Biochemist: An isoleucine sits in a loop on an otherwise largely acidic patch of our target, a hydrolase from an unclassified Flammeovirga.

The target sequence is: MLNVEYTGLILVDVQGNLARKVHESEATIKNIKNLLKGCQILDIPVVWLEQNPDGLGSTIEEIAEHIIDNAPIGKFCFNAMAEKEVENKIKELNKQNWIICGIEAHICVYQTVMGLIGKNYTVEVVADAISSRKKENIDVALRKFERAGVGITNVEMCLYELMRTSQREEFKEILSLIK

The starting 94-residue minibinder is: GLNKAEAKRLDRFQRNLGKVQGLYAQAAVQLKETIAEKARVEASGEGKGSKPYKARLKRLRSHISRYRVALPRRPRVAKEFKEDIAALKVKQAQ

Folding the sequences together gives this model.
Amino acid sequence: MLNVEYTGLILVDVQGNLARKVHESEATIKNIKNLLKGCQILDIPVVWLEQNPDGLGSTIEEIAEHIIDNAPIGKFCFNAMAEKEVENKIKELNKQNWIICGIEAHICVYQTVMGLIGKNYTVEVVADAISSRKKENIDVALRKFERAGVGITNVEMCLYELMRTSQREEFKEILSLIK
Amino acid sequence: GLNKAEAKRLDRFQRNLGKVQGLYAQAAVQLKETIAEKARVEASGEGKGSKPYKARLKRLRSHISRYRVALPRRPRVAKEFKEDIAALKVKQAQ
């Protein structure tokens, strides 16, 4: 089970016009935003990624404004673990468990998940906080994650798992995000 | 007075305000340094007109533009934390 002490979140490339064109973009963006807010409440660190931001634009504002503890790391590799700055940040944060959200599910999300697994991290993909332009590519990515033994979760499941109990001081605040 | 959950939330908002203010200070320094670097490249004239020179200036201009767009975000977020903190402090005093 996920543990607040040993868990980090990776936010993958929620940038520019593509963020608006993915399957169910409005719901996906809302779910990503609620995940970020929940992680902030629980003090879960966020690794904030942007693919070629000079070319693809910046992270959309309604997401960027909820990342209060770091700046984005630009990358060119689809597998973020192949970027030295990203791998160094992951090592520095020293978390064994990583929950993953962002776009596109079958490209940068997929390759980054596989990169993390290849480095012996435990990974869970937040299924309602990932997307791709075509739904079919989300489905293919999820099947590959399942076959690889990657955990599949959603925003409500992972936030409840991290809280463990309704007696946490943060419980009502997190509940208000997901109700 | 504040219950346990409210007291914990107040403490978290105060810490988050500090983080956001720190990130603003870091971003402001980065913007200033990037502007200065661009000025140094332009003043030196080294390799002016070459492909590497043009690429370097394009990168510096892009970084400056993105920093300027992002920089106001931190004061806006800080204002929201300050408002939340003020509301809890009013309740704390009751």

Structural biologist: That is the target's Ile68, and both binder helices reach it. Every structure and effect here is computed, with no experiment to confirm it. We compare each mutant with the parent, meaning the best design so far.

Biochemist: In binder helix 1, Arg12 lies against the target's Ile41 and forms a salt bridge with its Glu173. How does binding shift, if at all, with Arg12His?

Structural biologist: It shifts sharply downward in the prediction, and the binder can't be placed reliably. Histidine is shorter and mostly uncharged, so it probably can't maintain that bridge.

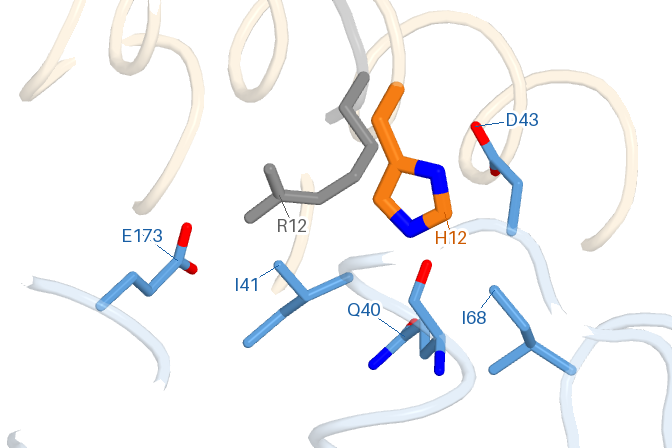
Arg12His, overlaid on the parent's pose near target Ile41 and Glu173, with the old side chain gray, the new one orange and target residues blue. Throughout, dashed lines are the polar contacts of just the one model drawn; a bond that most other predictions lack is treated as absent in the text.

Biochemist: In helix 2, Val77 touches target Glu65, and Phe81 touches target Ile68. Give me a call on Val77Ile with Phe81Tyr: keep, cut, or indifferent?

Structural biologist: Keep; predicted binding improves, making this the parent. Ile77 reaches both Glu65 and Ile68, while Tyr81 only grazes target Gln40 and Ile68. Binder Arg9 loses target Glu173, and binder Leu23 loses Ile68. Isoleucine's extra carbon may improve the packing, but neither replacement is tested alone.

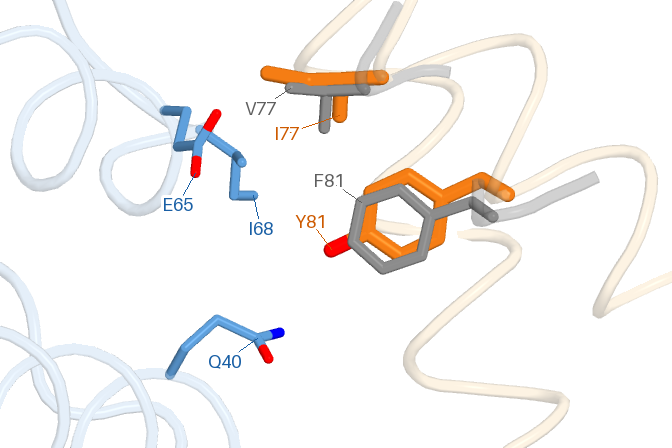
Val77Ile and Phe81Tyr, with target Gln40, Glu65 and Ile68.

Biochemist: Arg12 bridges to target Glu173, Val20 rests on target Ile68, and His63 brushes target Asp54. Do Arg12Phe, Val20Arg and His63Leu together strengthen or weaken the complex?

Structural biologist: They greatly weaken the modelled complex, leaving no dependable arrangement. Losing Arg12 again could be enough, though putting a charge against nonpolar Ile68 may also hurt.

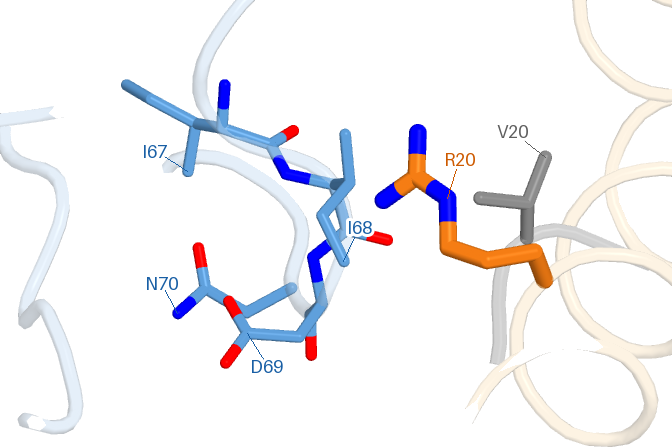
Val20Arg, overlaid on the parent's pose beside target Ile67, Ile68, Asp69 and Asn70.

Biochemist: Arg59 in helix 2 just reaches target Asp54. With Arg59Ser, is binding tightened or loosened?

Structural biologist: Seemingly neither, as computed, so the parent stands. Ser59 makes a hydrogen bond to Asp54, and binder Tyr81 settles against target Ile68. The new bond may offset the lost charge.

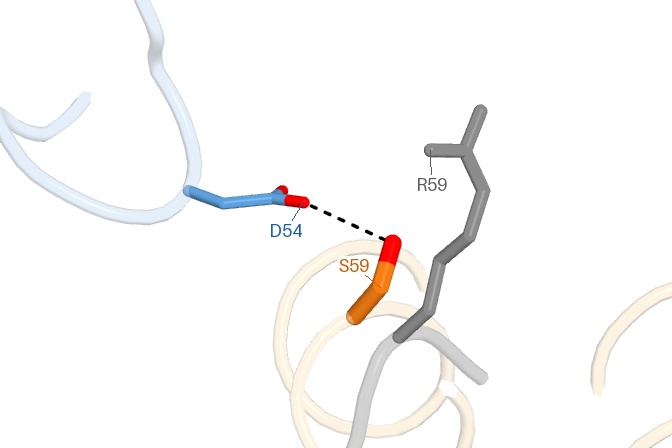
Arg59Ser, with target Asp54.

Biochemist: One turn along, His63 also makes only slight contact with target Asp54. Which way, if any, does His63Arg move binding?

Structural biologist: Upward, the prediction says, and this becomes the parent. Arg63 lies against Asp54 and forms a salt bridge with it, although binder Ser62 loses its hydrogen bond there. A long, positive side chain seems to suit this acidic loop.

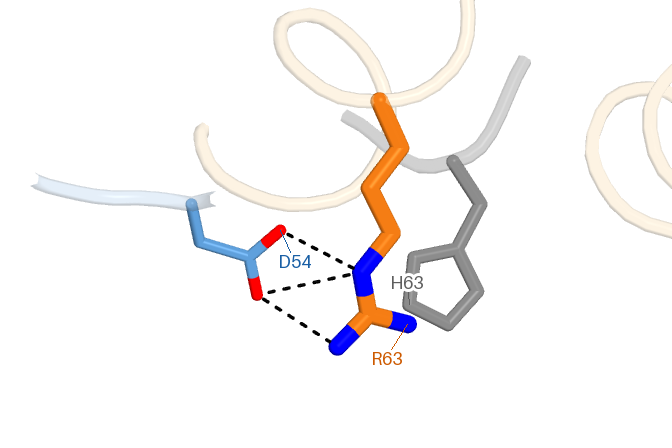
His63Arg, with target Asp54.

Biochemist: Val20 contacts target Ile68, Arg59 now leans on target Asp54, and Arg76 pairs with target Glu61 and Glu65. What's your call on Val20Ile, Arg59Val and Arg76Ala?

Structural biologist: Cut; expected binding worsens. Ile20 keeps Ile68 and binder Tyr81 gains it, but Val59 hardly reaches Asp54, and Ala76 has no lasting partner. I suspect the two lost salt bridges, though the replacements aren't separated.

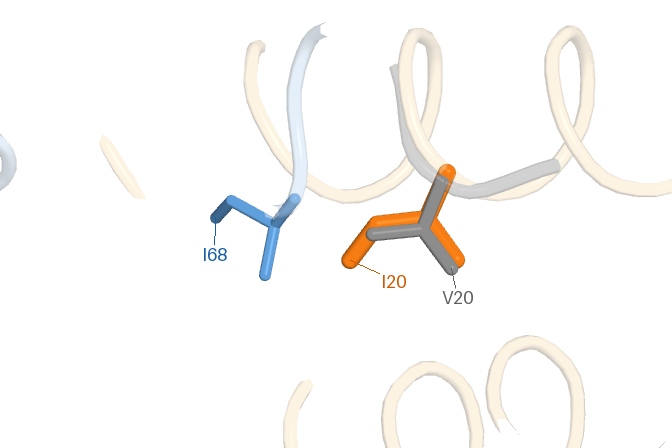
Val20Ile, with target Ile68.

Biochemist: Lys8 in helix 1 bridges to target Glu169 and Glu170, but lies near the target's positive Arg168. Arg63 pairs with target Asp54. Is the complex stronger or weaker with Lys8Glu and Arg63Tyr?

Structural biologist: Far weaker by prediction, with no trustworthy placement. Glu8 might suit Arg168, but it would face two acids, and Tyr63 can't form a salt bridge. Either replacement could be responsible.

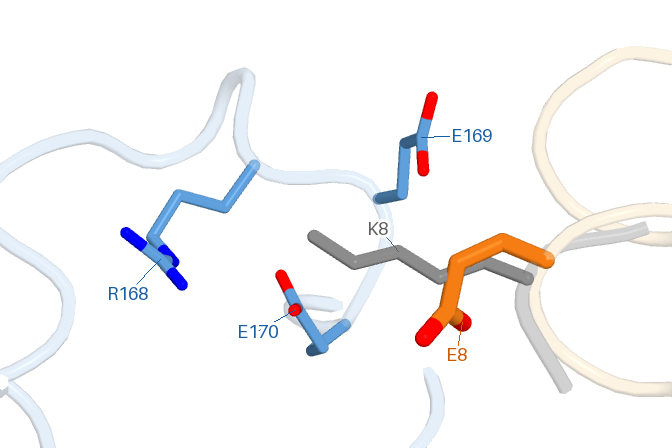
Lys8Glu, with target Arg168, Glu169 and Glu170.

Biochemist: Lys4 skims target Glu169, Arg74 hydrogen-bonds to the backbone of target Ile67, and Pro75 has no regular partner. Do Lys4Pro, Arg74Tyr and Pro75Gly tighten or loosen binding?

Structural biologist: They tighten it, by the look of the model, and all three carry forward. Pro4 still skims Glu169, Tyr74 lightly touches target Trp48, Ile67 and Ala71, and Gly75 stays unengaged. Binder Val69 gains target Glu61 and binder Tyr81 gains target Ile68, while binder Arg76 loses its bridge to Glu61. Removing a proline from helix 2 may let it settle differently, but these contacts offer no clear explanation.

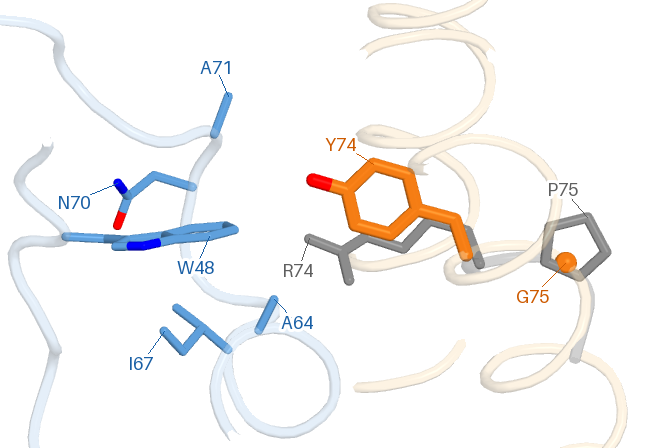
Arg74Tyr and Pro75Gly, with target Trp48, Ile67 and Ala71.

Biochemist: In helix 1, Asn16 rests against target Ile68, while Gln21 makes no consistent contact. Does binding shift with Asn16His and Gln21Lys?

Structural biologist: Predicted binding doesn't shift appreciably, so neither is adopted. His16 touches target Gln40 as well as Ile68, apparently to little effect, and Lys21 finds no partner.

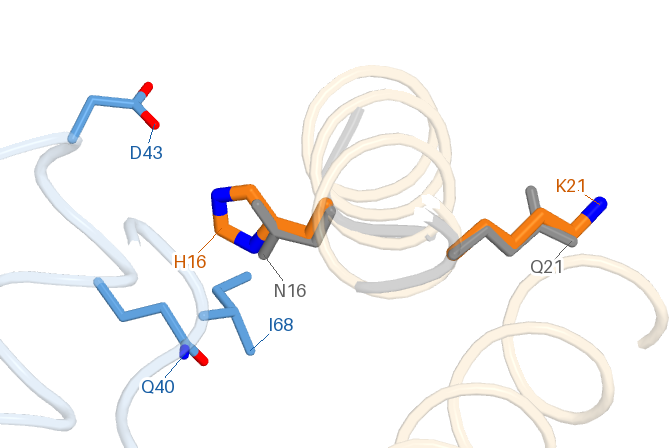
Asn16His and Gln21Lys, with target Gln40, Asp43 and Ile68.

Biochemist: The binder's Tyr53, in helix 2, has no stable contact with the target. Keep, cut, or indifferent on Tyr53Arg?

Structural biologist: Indifferent; computed binding is flat, and the parent stays. Arg53 doesn't engage either, so the added charge presumably lies too far from the target's acids.

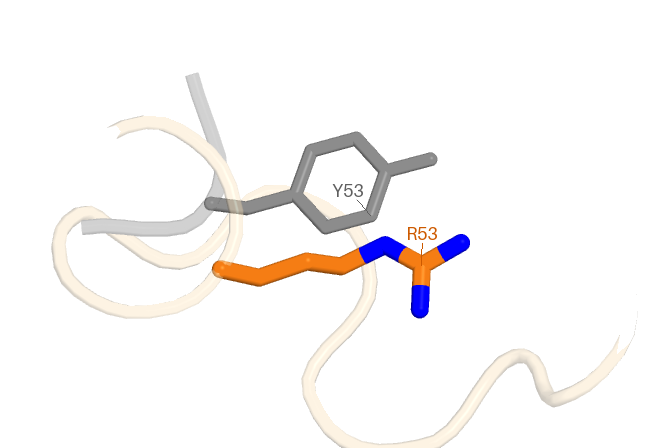
Tyr53Arg, with no target residue close enough to draw.

Biochemist: Phe13 and Ala43 in helix 1 lack regular target partners, and Asn16 touches target Ile68. Do Phe13Tyr, Asn16His and Ala43Ser strengthen or weaken the complex?

Structural biologist: They do neither in the model, and aren't retained. Tyr13 grazes target Glu173, His16 again adds target Gln40, and Ser43 remains out of contact. These additions seem too marginal to matter.

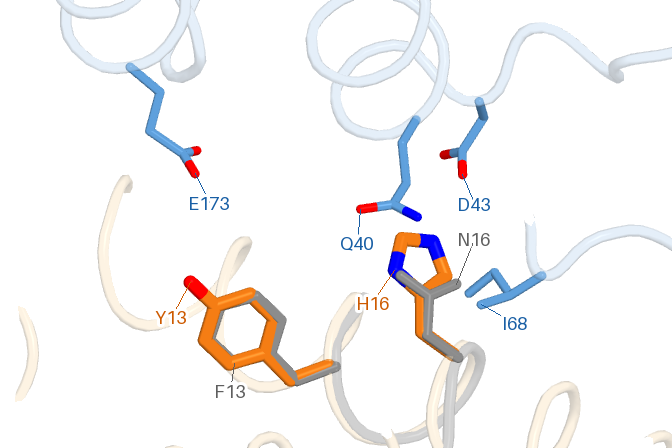
Asn16His and Phe13Tyr, with target Gln40, Ile68 and Glu173.

Biochemist: Take Phe13Tyr and Asn16His again, now with Arg56Lys, at a helix 2 position with no persistent target contact. Tighter or looser?

Structural biologist: Seemingly neither, going by the prediction, so the parent is unchanged. Tyr13 and His16 repeat those contacts, and Lys56 preserves the charge without engaging the target.

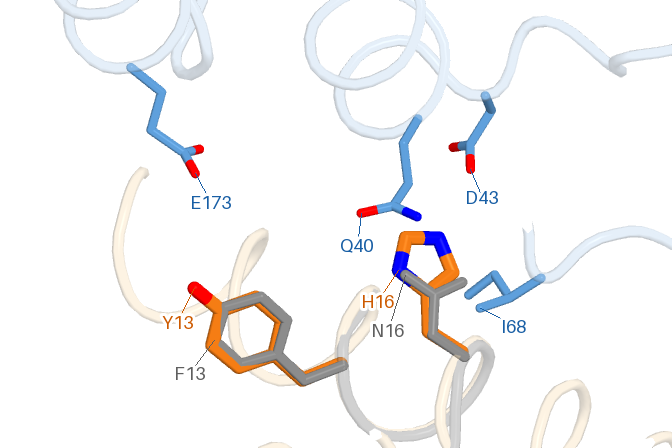
Asn16His and Phe13Tyr, beside target Gln40, Asp43, Ile68 and Glu173.

Biochemist: Arg73 in helix 2 lies along the target's helical Glu61, Ala64 and Glu65, bridging to Glu61. Asn16 touches target Ile68, and Arg59 target Asp54. How does binding respond to Asn16His, Arg59Gln and Arg73Val?

Structural biologist: Modelled binding drops steeply. His16 adds target Gln40, and Gln59 hydrogen-bonds to Asp54. Val73 still touches both glutamates but loses Ala64 and the bridge. Elsewhere on the binder, Val69 loses Glu61 and Ile77 loses Ile68, although Arg76 regains its bridge to Glu61. Since other mutants tolerate His16 or a neutral, polar residue at 59, Arg73Val is the likeliest cause: valine has neither arginine's reach nor its charge.

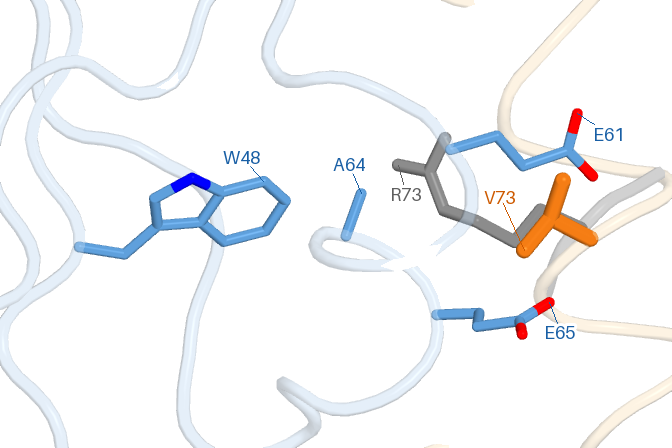
Arg73Val, with target Trp48, Glu61, Ala64 and Glu65.

Biochemist: Pro4 skims target Glu169, Arg63 pairs with target Asp54, and Tyr81 meets target Ile68 while hydrogen-bonding to target Gln40. Your call on reverting them with Pro4Lys, Arg63His and Tyr81Phe?

Structural biologist: Indifferent; expected binding is level, so we stay with the parent. Lys4 bridges to Glu169, His63 loses its bridge, and Phe81 keeps only Ile68. Binder Ser62 regains its hydrogen bond to Asp54, while binder Arg59 loses Asp54 and binder Arg66 loses target Ser58. Gains and losses may cancel, which would fit Arg63 helping when introduced alone.

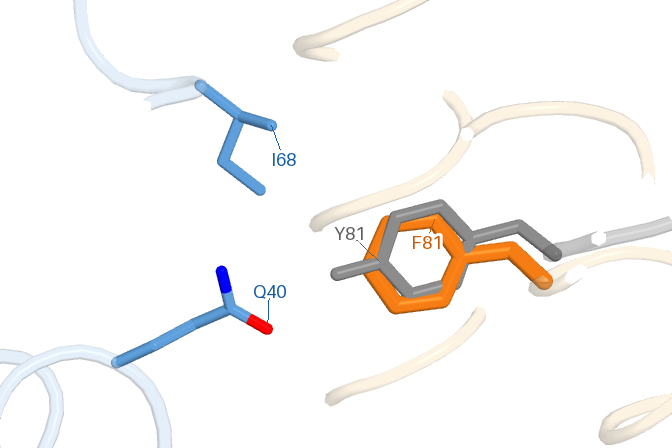
Tyr81Phe, with target Gln40 and Ile68.

Biochemist: Pro52 in helix 2 has no sustained contact with the target. Does Pro52Ala make the complex stronger or weaker?

Structural biologist: Neither, as predicted, and proline stays. Ala52 is equally detached. Alanine generally suits helices better, but that seems not to affect the interface from here.

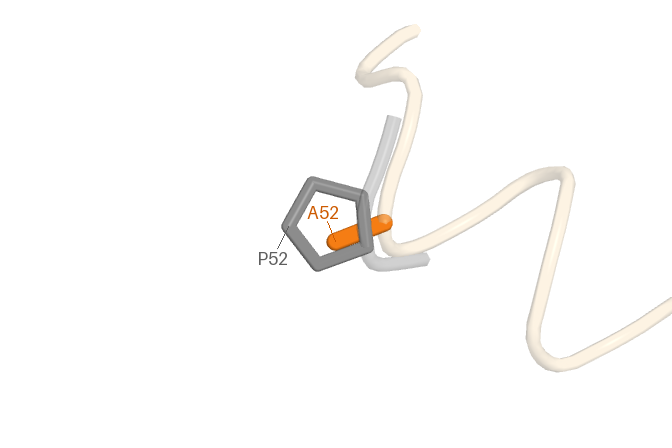
Pro52Ala, with no target residue near enough to show.

Biochemist: Arg66 in helix 2 lies against target Pro53, Asp54 and Ser58, bridging to Asp54 and hydrogen-bonding to Pro53's backbone. Ser62 brushes Pro53 and Asp54, and Asn16 touches target Ile68. With Asn16Tyr, Ser62Asp and Arg66Tyr, is binding tightened or loosened?

Structural biologist: Greatly loosened, by the look of the prediction. Tyr66 keeps only Ser58, and Asp62 puts a negative charge near Asp54. Tyr16 touches Ile68 and target Gln40, hydrogen-bonding to the latter's backbone and to target Asp43. Binder Val20 loses Ile68, and binder Val69 loses target Glu61. Trading attraction for repulsion at Asp54 is a plausible cause, though bulky Tyr16 could contribute.

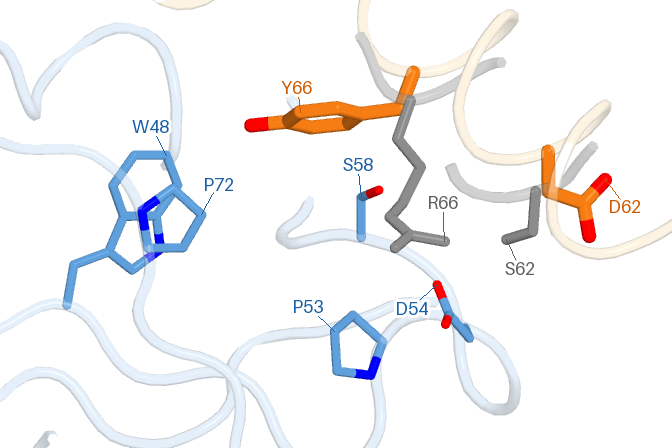
Arg66Tyr and Ser62Asp, with target Pro53, Asp54 and Ser58.

Biochemist: Leu23 in helix 1 now nestles against the target loop's Ile68, Asn70 and Ala71. Can you tell me how binding shifts, if at all, with Leu23Ala?

Structural biologist: Computed binding shifts downward, so leucine stays. Ala23 retains just a faint contact with Ile68. As the only replacement, it suggests that this loop needs the cover of a larger nonpolar side chain.

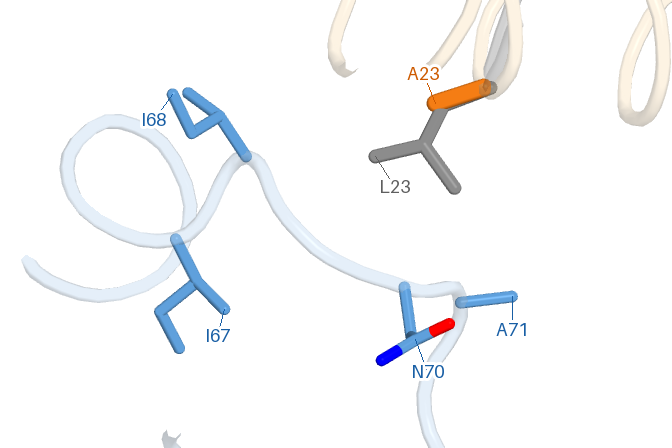
Leu23Ala, with target Ile68, Asn70 and Ala71.

Biochemist: Its neighbor Gly22 has no regular target partner. Keep, cut, or indifferent on Gly22Gln?

Structural biologist: Indifferent; predicted binding is flat, and glycine remains. Binder Asn16 gains a hydrogen bond to target Gln40, but Gln22 itself finds no partner, which may be why little changes.

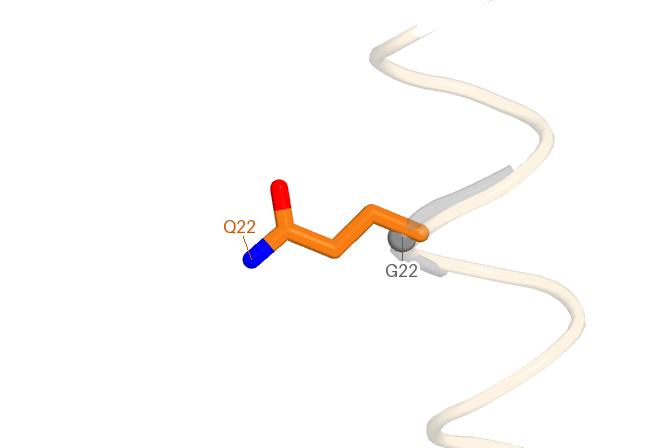
Gly22Gln, with no target residue close enough to appear.

Biochemist: Which design comes out best overall?

Structural biologist: The one carrying His63Arg, Val77Ile, Phe81Tyr, Lys4Pro, Arg74Tyr and Pro75Gly. It is predicted to bind far better than the start, with a confidently modelled interface.

Its sequence is: GLNPAEAKRLDRFQRNLGKVQGLYAQAAVQLKETIAEKARVEASGEGKGSKPYKARLKRLRSRISRYRVALPRYGRIAKEYKEDIAALKVKQAQ

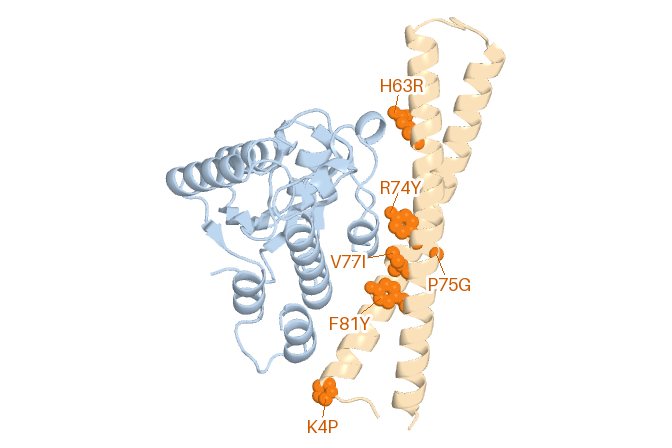
The whole final complex, with the target pale blue, the binder pale orange and side chains that differ from the start as orange spheres.

Biochemist: So what does this target want from a binder?

Structural biologist: The predictions favor nonpolar cover around the target's Ile68, flanked by long, positive side chains that reach its acids. The binder's Val20, Leu23, Ile77 and an aromatic ring at 81 supply the cover, with the clearest evidence for Leu23. Among the charges, single replacements support Arg12 facing target Glu173 and Arg63 facing target Asp54. Combined replacements suggest keeping Lys8 by target Glu170, Arg66 by Asp54, and Arg73 and Arg76 along the target helix bearing Glu61 and Glu65.

They disfavor stripping those charges without compensation, shrinking Leu23 and, less certainly, placing acids opposite the target's acids. Changes at binder positions without a target partner mostly leave predicted binding alone, with the removal of Pro75 a possible exception.